Side chains at the interface of a nanobody and a MarR-type protein

Target, an HTH marR-type domain-containing protein: MNISSGMVVAARHWRRICQSTLVNYGISEACAVPLLMIGRLGEGVRQVTVAHAAGMESPSLVRLLDQLCNAGYACRTEDPNDRRAKCLSLTDSGRELVQSVEAELVRLRGDVLAGISPADLEAALRVIRAFESAVQLPAVPS

Starting nanobody (VHH): DVQLQASGGGSVQAGGSLRLSCVASQNPYFFWSMGWYRQVPGSQRERVALIFGNIKIYAGSVEGRFTISRDNAKNSIYLQMNNLKPEDSAVYYCRATLYKIYWGQGTQVTVSS

Folding the sequences together gives this model.
């Protein structure tokens, strides 16, 4: 299997591992994506920024955010400088959930990568960066 | 564990430039995001600029004047701050996110009119 097709297959397998783990926290993979993204991008992030980072259409994101808010994990507020923009943050329960899920994902990565030398990890990162650099993304508002 | 060392602060007159540096103990690519926050006394820290993968995010108040960049070979991120204004005066903190949030030591930026 060459590097490019191997990356596609590996990404699909990693997603399945993550999905199996997320069920233990009582959230769907679909809801986990925006939830984790709010934490990774920082609370107060604009909704359009989360949609861009997650590769998600706005109506799909709105539906998932509704579910997260109803479950008590997230909240939406208007941007004080632009009333049409929504900013996203986490509740205390949402922050605890994000921290627990992220910590578990770090453990899973550690297990998957056990026995891979630091030199091999760095080489793999160079390959990933080459593919990432082939697609230029614009800066987005915070 | 993870250590972030910020530097490059100082005093400058309005319209001037400064470049902040943050050196991480790990390659910046391992973090979900790295960036810069700033704080004036009595206020909460505010996001100034952030790198998430290939995405760069700026606060509206600094867009067009500040540029965030990453040098993975040097385990560093930078904030180039041009056309500085007195309201940019603050303590600037480097931040990185993995499973938790890591903060560097603050570096003071003072812009006089």

The site was mostly helical. The nanobody's CDR2 lay against target M37, R40, L41, T49 and A53, its CDR3 against E102, A103 and V106, and its CDR1 against R40, E122, L125 and R129. Framework R47 reached the target loop at G42 and E43. Residues are numbered sequentially along each chain, not by an antibody scheme.

All structures and changes in binding described here were computed, not measured. Every mutation was in the nanobody, and each variant was compared with its parent, the best design up to that point.

The first variant, Y99S, replaced a CDR3 tyrosine that packed on target E102, A103 and V106. It was favored by the calculation and became the parent. Serine kept the contacts with A103 and V106, and nanobody R47 gained one with target V45. The ring was evidently dispensable, and a small residue may have let the loop settle more comfortably against the helix.

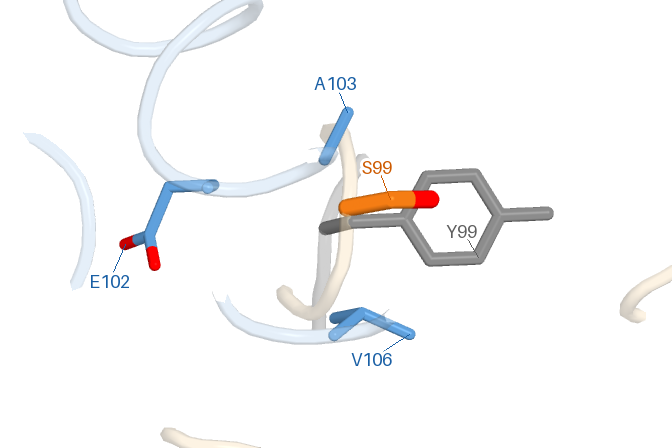
Y99S beside target E102, A103 and V106, with the old side chain gray, the new one orange and target residues blue. These views use one predicted model apiece and draw its polar contacts as dashes; some don't hold up in repeat predictions, and the text doesn't count them.

In N27H/W32L/R95S, the asparagine had only grazed target E122, the tryptophan had packed on R40 and E102 with a hydrogen bond to the latter, and the arginine had hydrogen-bonded to the backbone of G39. The variant underperformed badly in silico. H27 stayed marginal, L32 retained only target R40, and S95 made no lasting contact. Losing both the ring and the arginine's long reach probably outweighed new contacts with target S142 and E102 elsewhere.

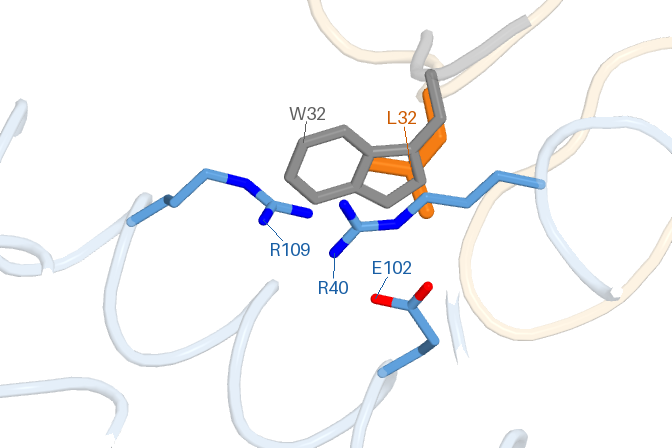
W32L with target R40, E102 and R109.

K100H changed a CDR3 lysine that had no stable contact with the target. The calculation was essentially indifferent, and the parent stayed. Histidine did pack on target Q99, so an added contact did not necessarily bring a predicted gain.

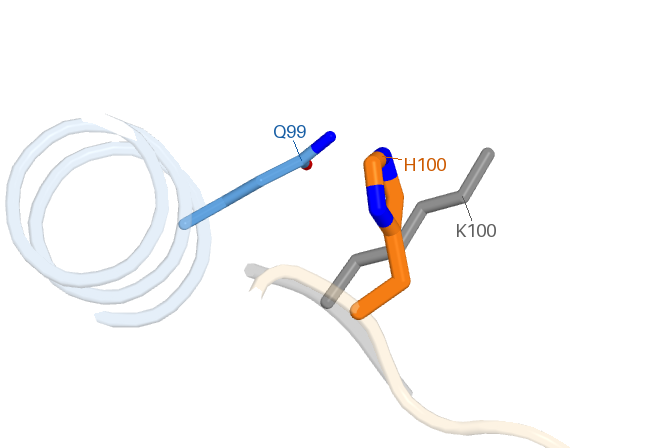
K100H with target Q99.

F30W/W32F exchanged two aromatics in CDR1. F30 had offered only a backbone hydrogen bond to target R109, while W32 had engaged R40 and E102. This pair outperformed the parent in silico and was carried forward. W30 kept the backbone bond and packed on target R109, L113 and L121, a largely nonpolar patch suited to a broad indole. F32 gave up the hydrogen bond to E102 but packed on target R40, E102 and V106, and nanobody N54 gained a bond to target E132. Better nonpolar packing was a likely cause, though neither mutation was tried alone.

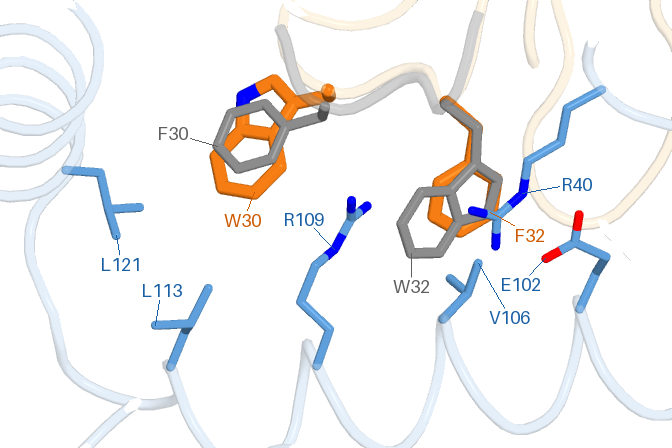
F30W and W32F with target R40, E102, V106, R109, L113 and L121.

Next came T97F, at a CDR3 threonine that brushed target G39 and R40. The calculation disfavored it. Phenylalanine packed on target G39, R40 and E102, and nanobody F32 reached target R109, but W30 lost its hold on target R109 and L113. The new ring appeared to win its contacts at CDR1's expense.

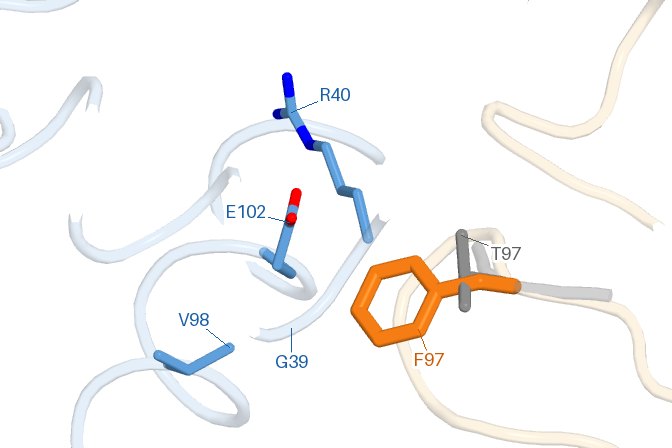
T97F with target G39, R40, V98 and E102.

L50E/Y58S altered a leucine that packed on target L41 and a tyrosine whose backbone hydrogen-bonded to target S142. It was strongly disfavored by the calculation, and no reliable binding geometry emerged. Placing a charge against a leucine would be expected to cost, since glutamate sheds water without finding a polar partner, but Y58S could also have been responsible.

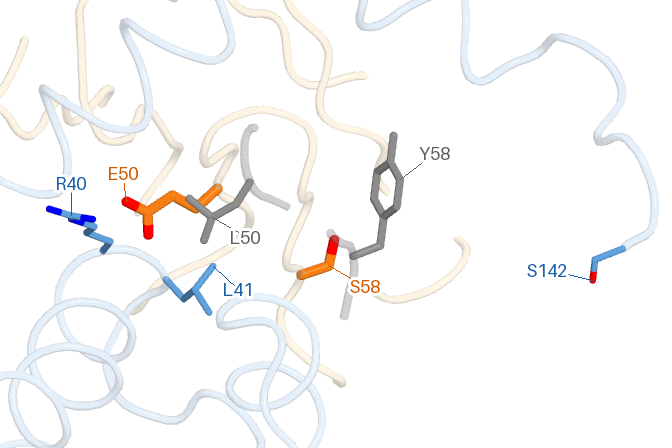
L50E and Y58S with target R40, L41 and S142.

F52Y/N54S/T97S involved a ring packed on target M37, R40 and L41, an asparagine hydrogen-bonded to E132, and the threonine near G39 and R40. In silico it outperformed the parent, which it replaced. Y52 kept the ring's contacts and added target A53, while S54 and S97 only skimmed target E132 and R40, respectively. The wider aromatic contact may have helped, but the credit could not be divided. The hydrogen bond to E132 was apparently not essential.

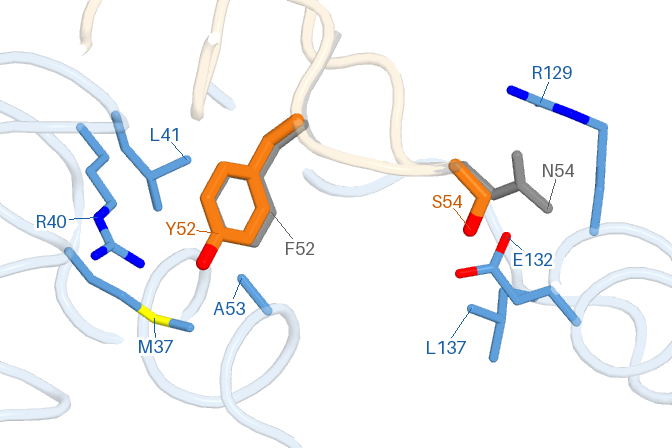
F52Y and N54S with target M37, R40, L41, A53 and E132.

S97F/I101T changed two CDR3 residues in light contact with the target, the serine at R40 and the isoleucine at G39. This variant underperformed in silico. F97 packed on target G39, R40 and E102, while T101 lost touch. Despite some new contacts nearby, nanobody W30 lost its bond to target R109 and F32 left target V106, again suggesting a disturbed CDR1.

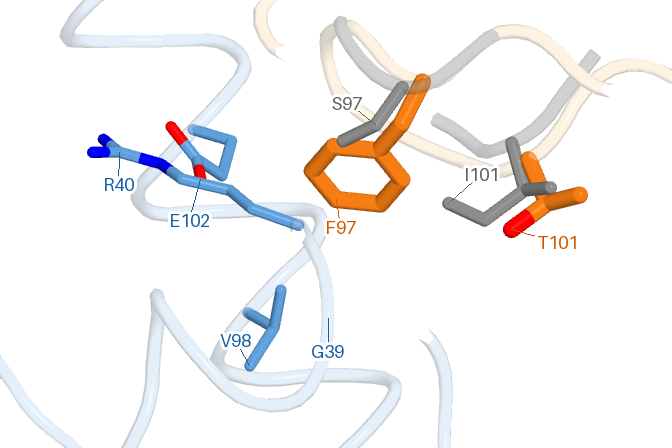
S97F and I101T with target G39, R40, V98 and E102.

In I55L/K56I/S97F, the isoleucine had packed on target A53, the lysine had lacked a regular partner, and the serine had grazed R40. The combination was disfavored by the calculation. L55 added target V140, I56 formed a backbone hydrogen bond with it, and F97 made its usual contacts. These gains seemingly did not repay the loss of the W30 bond to target R109, the F32 contact with target V106 and the R47 contact with target V45.

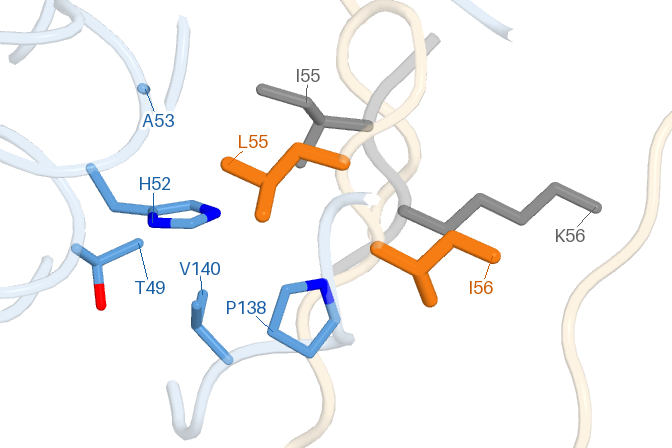
I55L and K56I with target T49, H52, A53 and V140.

S97F was then tried alone, replacing the serine at the edge of target R40. It underperformed the parent in silico. The ring again packed on target G39, R40 and E102, but nanobody F32 lost target V106 and R95 lost its bond to the backbone of target R40. Like T97F, this single mutation suggested that bulk here competed with neighboring nanobody residues for the same surface.

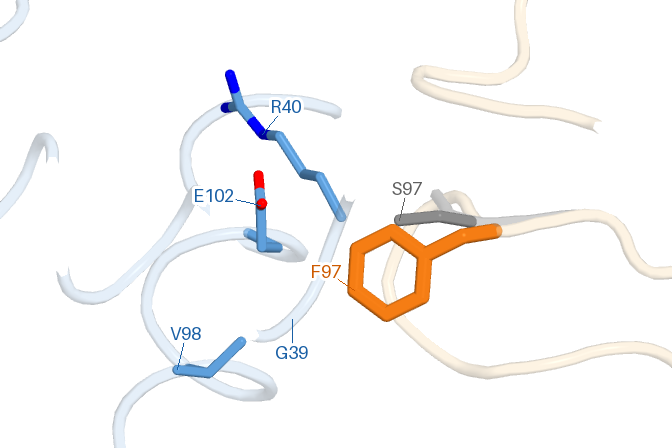
S97F with target G39, R40, V98 and E102.

Y52G/S54E replaced the tyrosine lying on target M37, R40, L41 and A53, and the serine just touching E132. The calculation disfavored it heavily. Glycine kept none of the ring's contacts. E54 formed a salt bridge with target R129 but also sat close to the like charge of target E132. The vacated surface was probably the main cost, with repulsion perhaps offsetting the salt bridge.

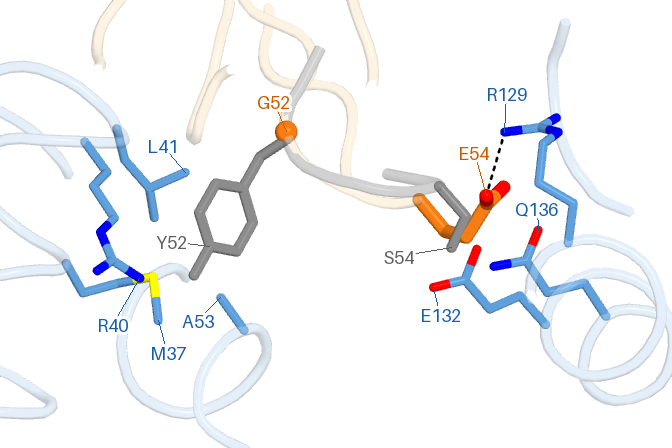
Y52G and S54E with target M37, R40, L41, A53, R129 and E132.

P28L/I55L/S97F combined changes at a proline with no persistent target contact, the isoleucine on target A53 and the serine near R40. It came out about level in silico, so the parent was retained. L28 found no partner, L55 added target V140, F97 packed as before, and Y29 gained target E122. Meanwhile W30, F32 and Y52 lost target L121, V106 and A53, respectively. Something apparently offset the usual cost of F97, but the contacts did not show what.

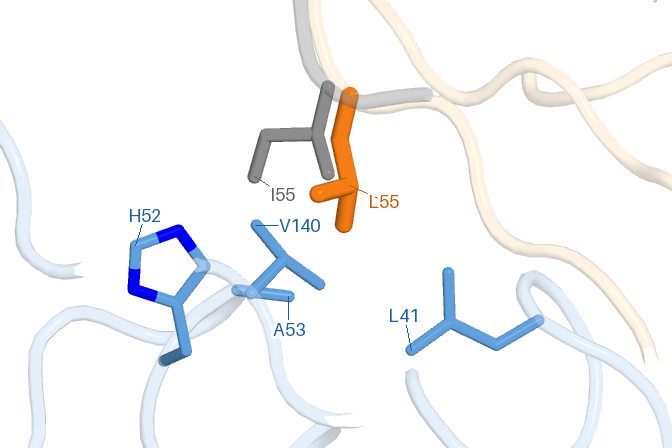
I55L with target L41, H52, A53 and V140.

With F31L/I55L/I101T, the phenylalanine had held no steady target contact, while the isoleucines had packed on target A53 and brushed G39. The variant was disfavored by the calculation. L31 and T101 had no lasting partners, and L55 packed on target H52 and A53, while nanobody Y52 lost A53. With Y29 and S54 gaining contacts to target E122 and E132, the interface offered no clear explanation.

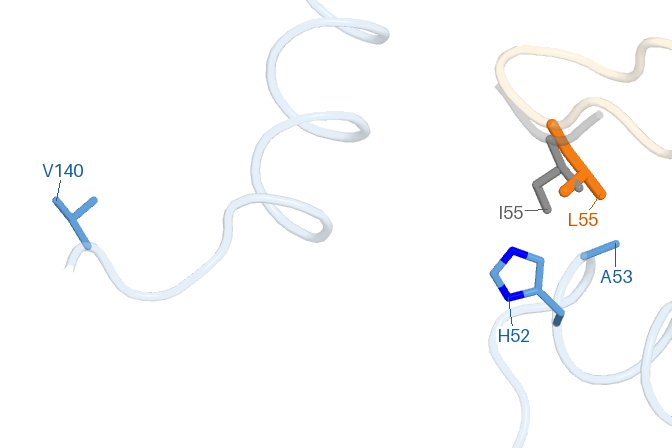
I55L with target H52, A53 and V140.

S33D/S99N changed two serines, one hydrogen-bonded to the backbone of target R40 and the other packed on A103. It underperformed by a wide margin in silico and could not be placed on the target with confidence. Aspartate might seem a good match for an arginine, but the serine had bonded to the backbone, where a carbonyl would repel a carboxylate. That was one plausible cause, and the larger residue at 99 was another.

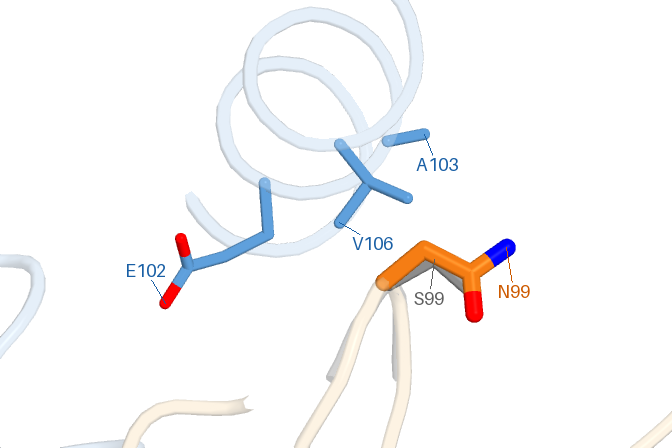
S99N, laid onto the parent's pose, with target E102, A103 and V106.

Y52F/L98F removed the hydroxyl from the ring on target M37, R40, L41 and A53, and enlarged the leucine on V106. The calculation disfavored the pair. Both new residues kept the same partners, and nanobody S99 regained target V106, so the contacts did not explain the decline. Either the hydroxyl or the leucine's shape may have mattered.

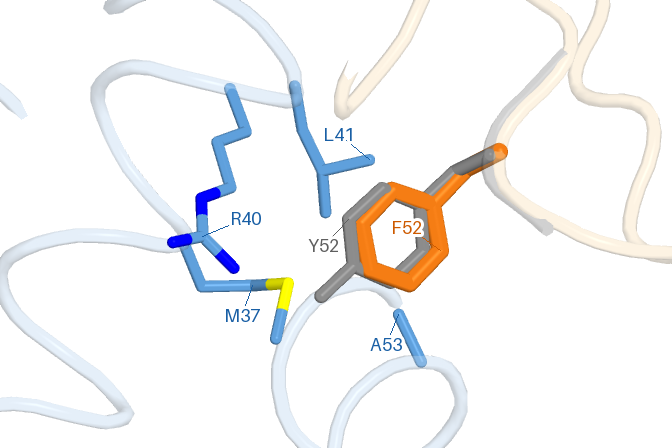
Y52F with target M37, R40, L41 and A53.

S33D/L50I/S99W altered the residues that met the target's R40 backbone, L41 and A103. This variant was strongly disfavored by the calculation, and its placement was uncertain. The recurrence of S33D added to the suspicion against it. However, tryptophan also restored bulk where serine had outperformed tyrosine, and isoleucine changed the shape facing target L41.

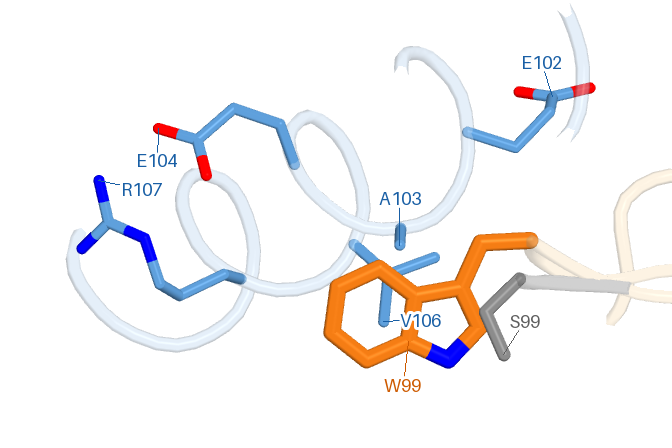
S99W, laid onto the parent's pose, with target E102, A103, V106 and R107.

S54T/S97D replaced serines that lightly touched target E132 and R40, respectively. It underperformed severely in silico, with no dependable model of the complex. An aspartate at 97 may have been poorly tolerated so near target E102, despite the adjacent R40, though the threonine's part was unknown.

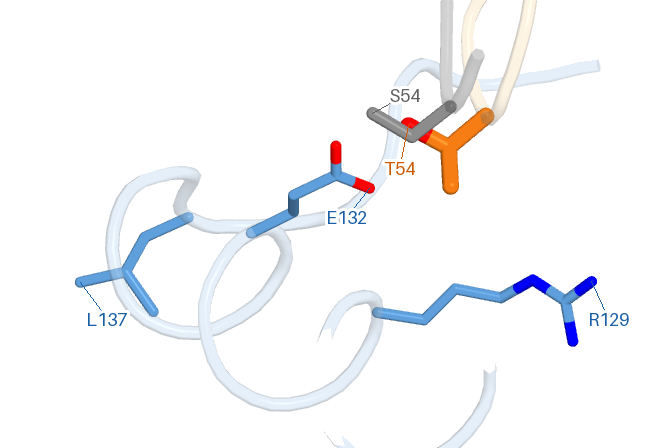
S54T with target R129, E132 and L137.

S33T/Y58S changed the serine bonded to the backbone of target R40 and a tyrosine that by then only grazed S142. The calculation disfavored it sharply. T33 kept the bond and added packing on target R40, while S58 made no stable contact. Nanobody W30 lost its bond to target R109 and its packing on L121, and F32 lost target V106. The extra methyl may have shifted CDR1, but Y58S had also appeared in another heavily disfavored variant and might have weakened the nanobody's own structure.

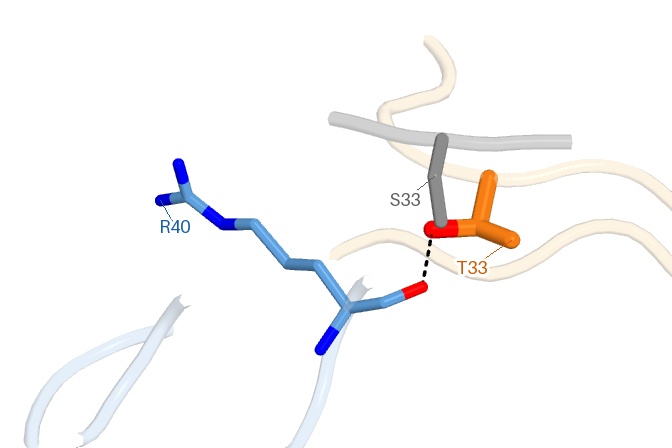
S33T with target R40.

The best design overall carried F30W/W32F/F52Y/N54S/T97S/Y99S. It far outperformed the starting nanobody in silico, and its interface was predicted with confidence.

Final nanobody: DVQLQASGGGSVQAGGSLRLSCVASQNPYWFFSMGWYRQVPGSQRERVALIYGSIKIYAGSVEGRFTISRDNAKNSIYLQMNNLKPEDSAVYYCRASLSKIYWGQGTQVTVSS

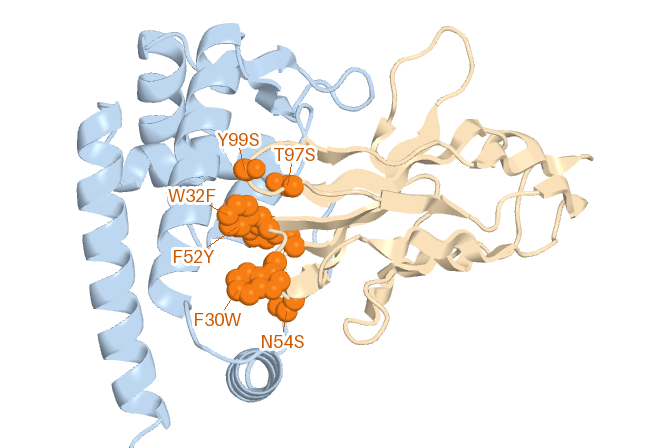
The final complex, with the target pale blue, the nanobody pale orange and the side chains that differ from the start as orange spheres.

For this target, the predictions favored an interface carried by three nanobody aromatics: tryptophan at 30 on target R109, L113 and L121, phenylalanine at 32 on target R40, E102 and V106, and tyrosine at 52 on target M37, R40, L41 and A53. Aliphatic residues supported them, with L50, I55 and I57 covering target L41, A53 and T49, and L98 on target V106. Nanobody S33, R47 and R95 supplied hydrogen bonds to the target backbone from G39 to G42. Small residues were preferred at 97 and 99, and serine sufficed at 54.

The clearest thing to avoid was phenylalanine at 97, which was disfavored twice as a single mutation. Less certain, because they came only in combinations, were the penalties for acidic residues at 33, 50, 54 and 97, for removing the rings at 32, 52 and 58, and for shortening R95. In general, the predictions favored keeping the CDR1 rings and the backbone hydrogen bonds in place over adding contacts that displaced them.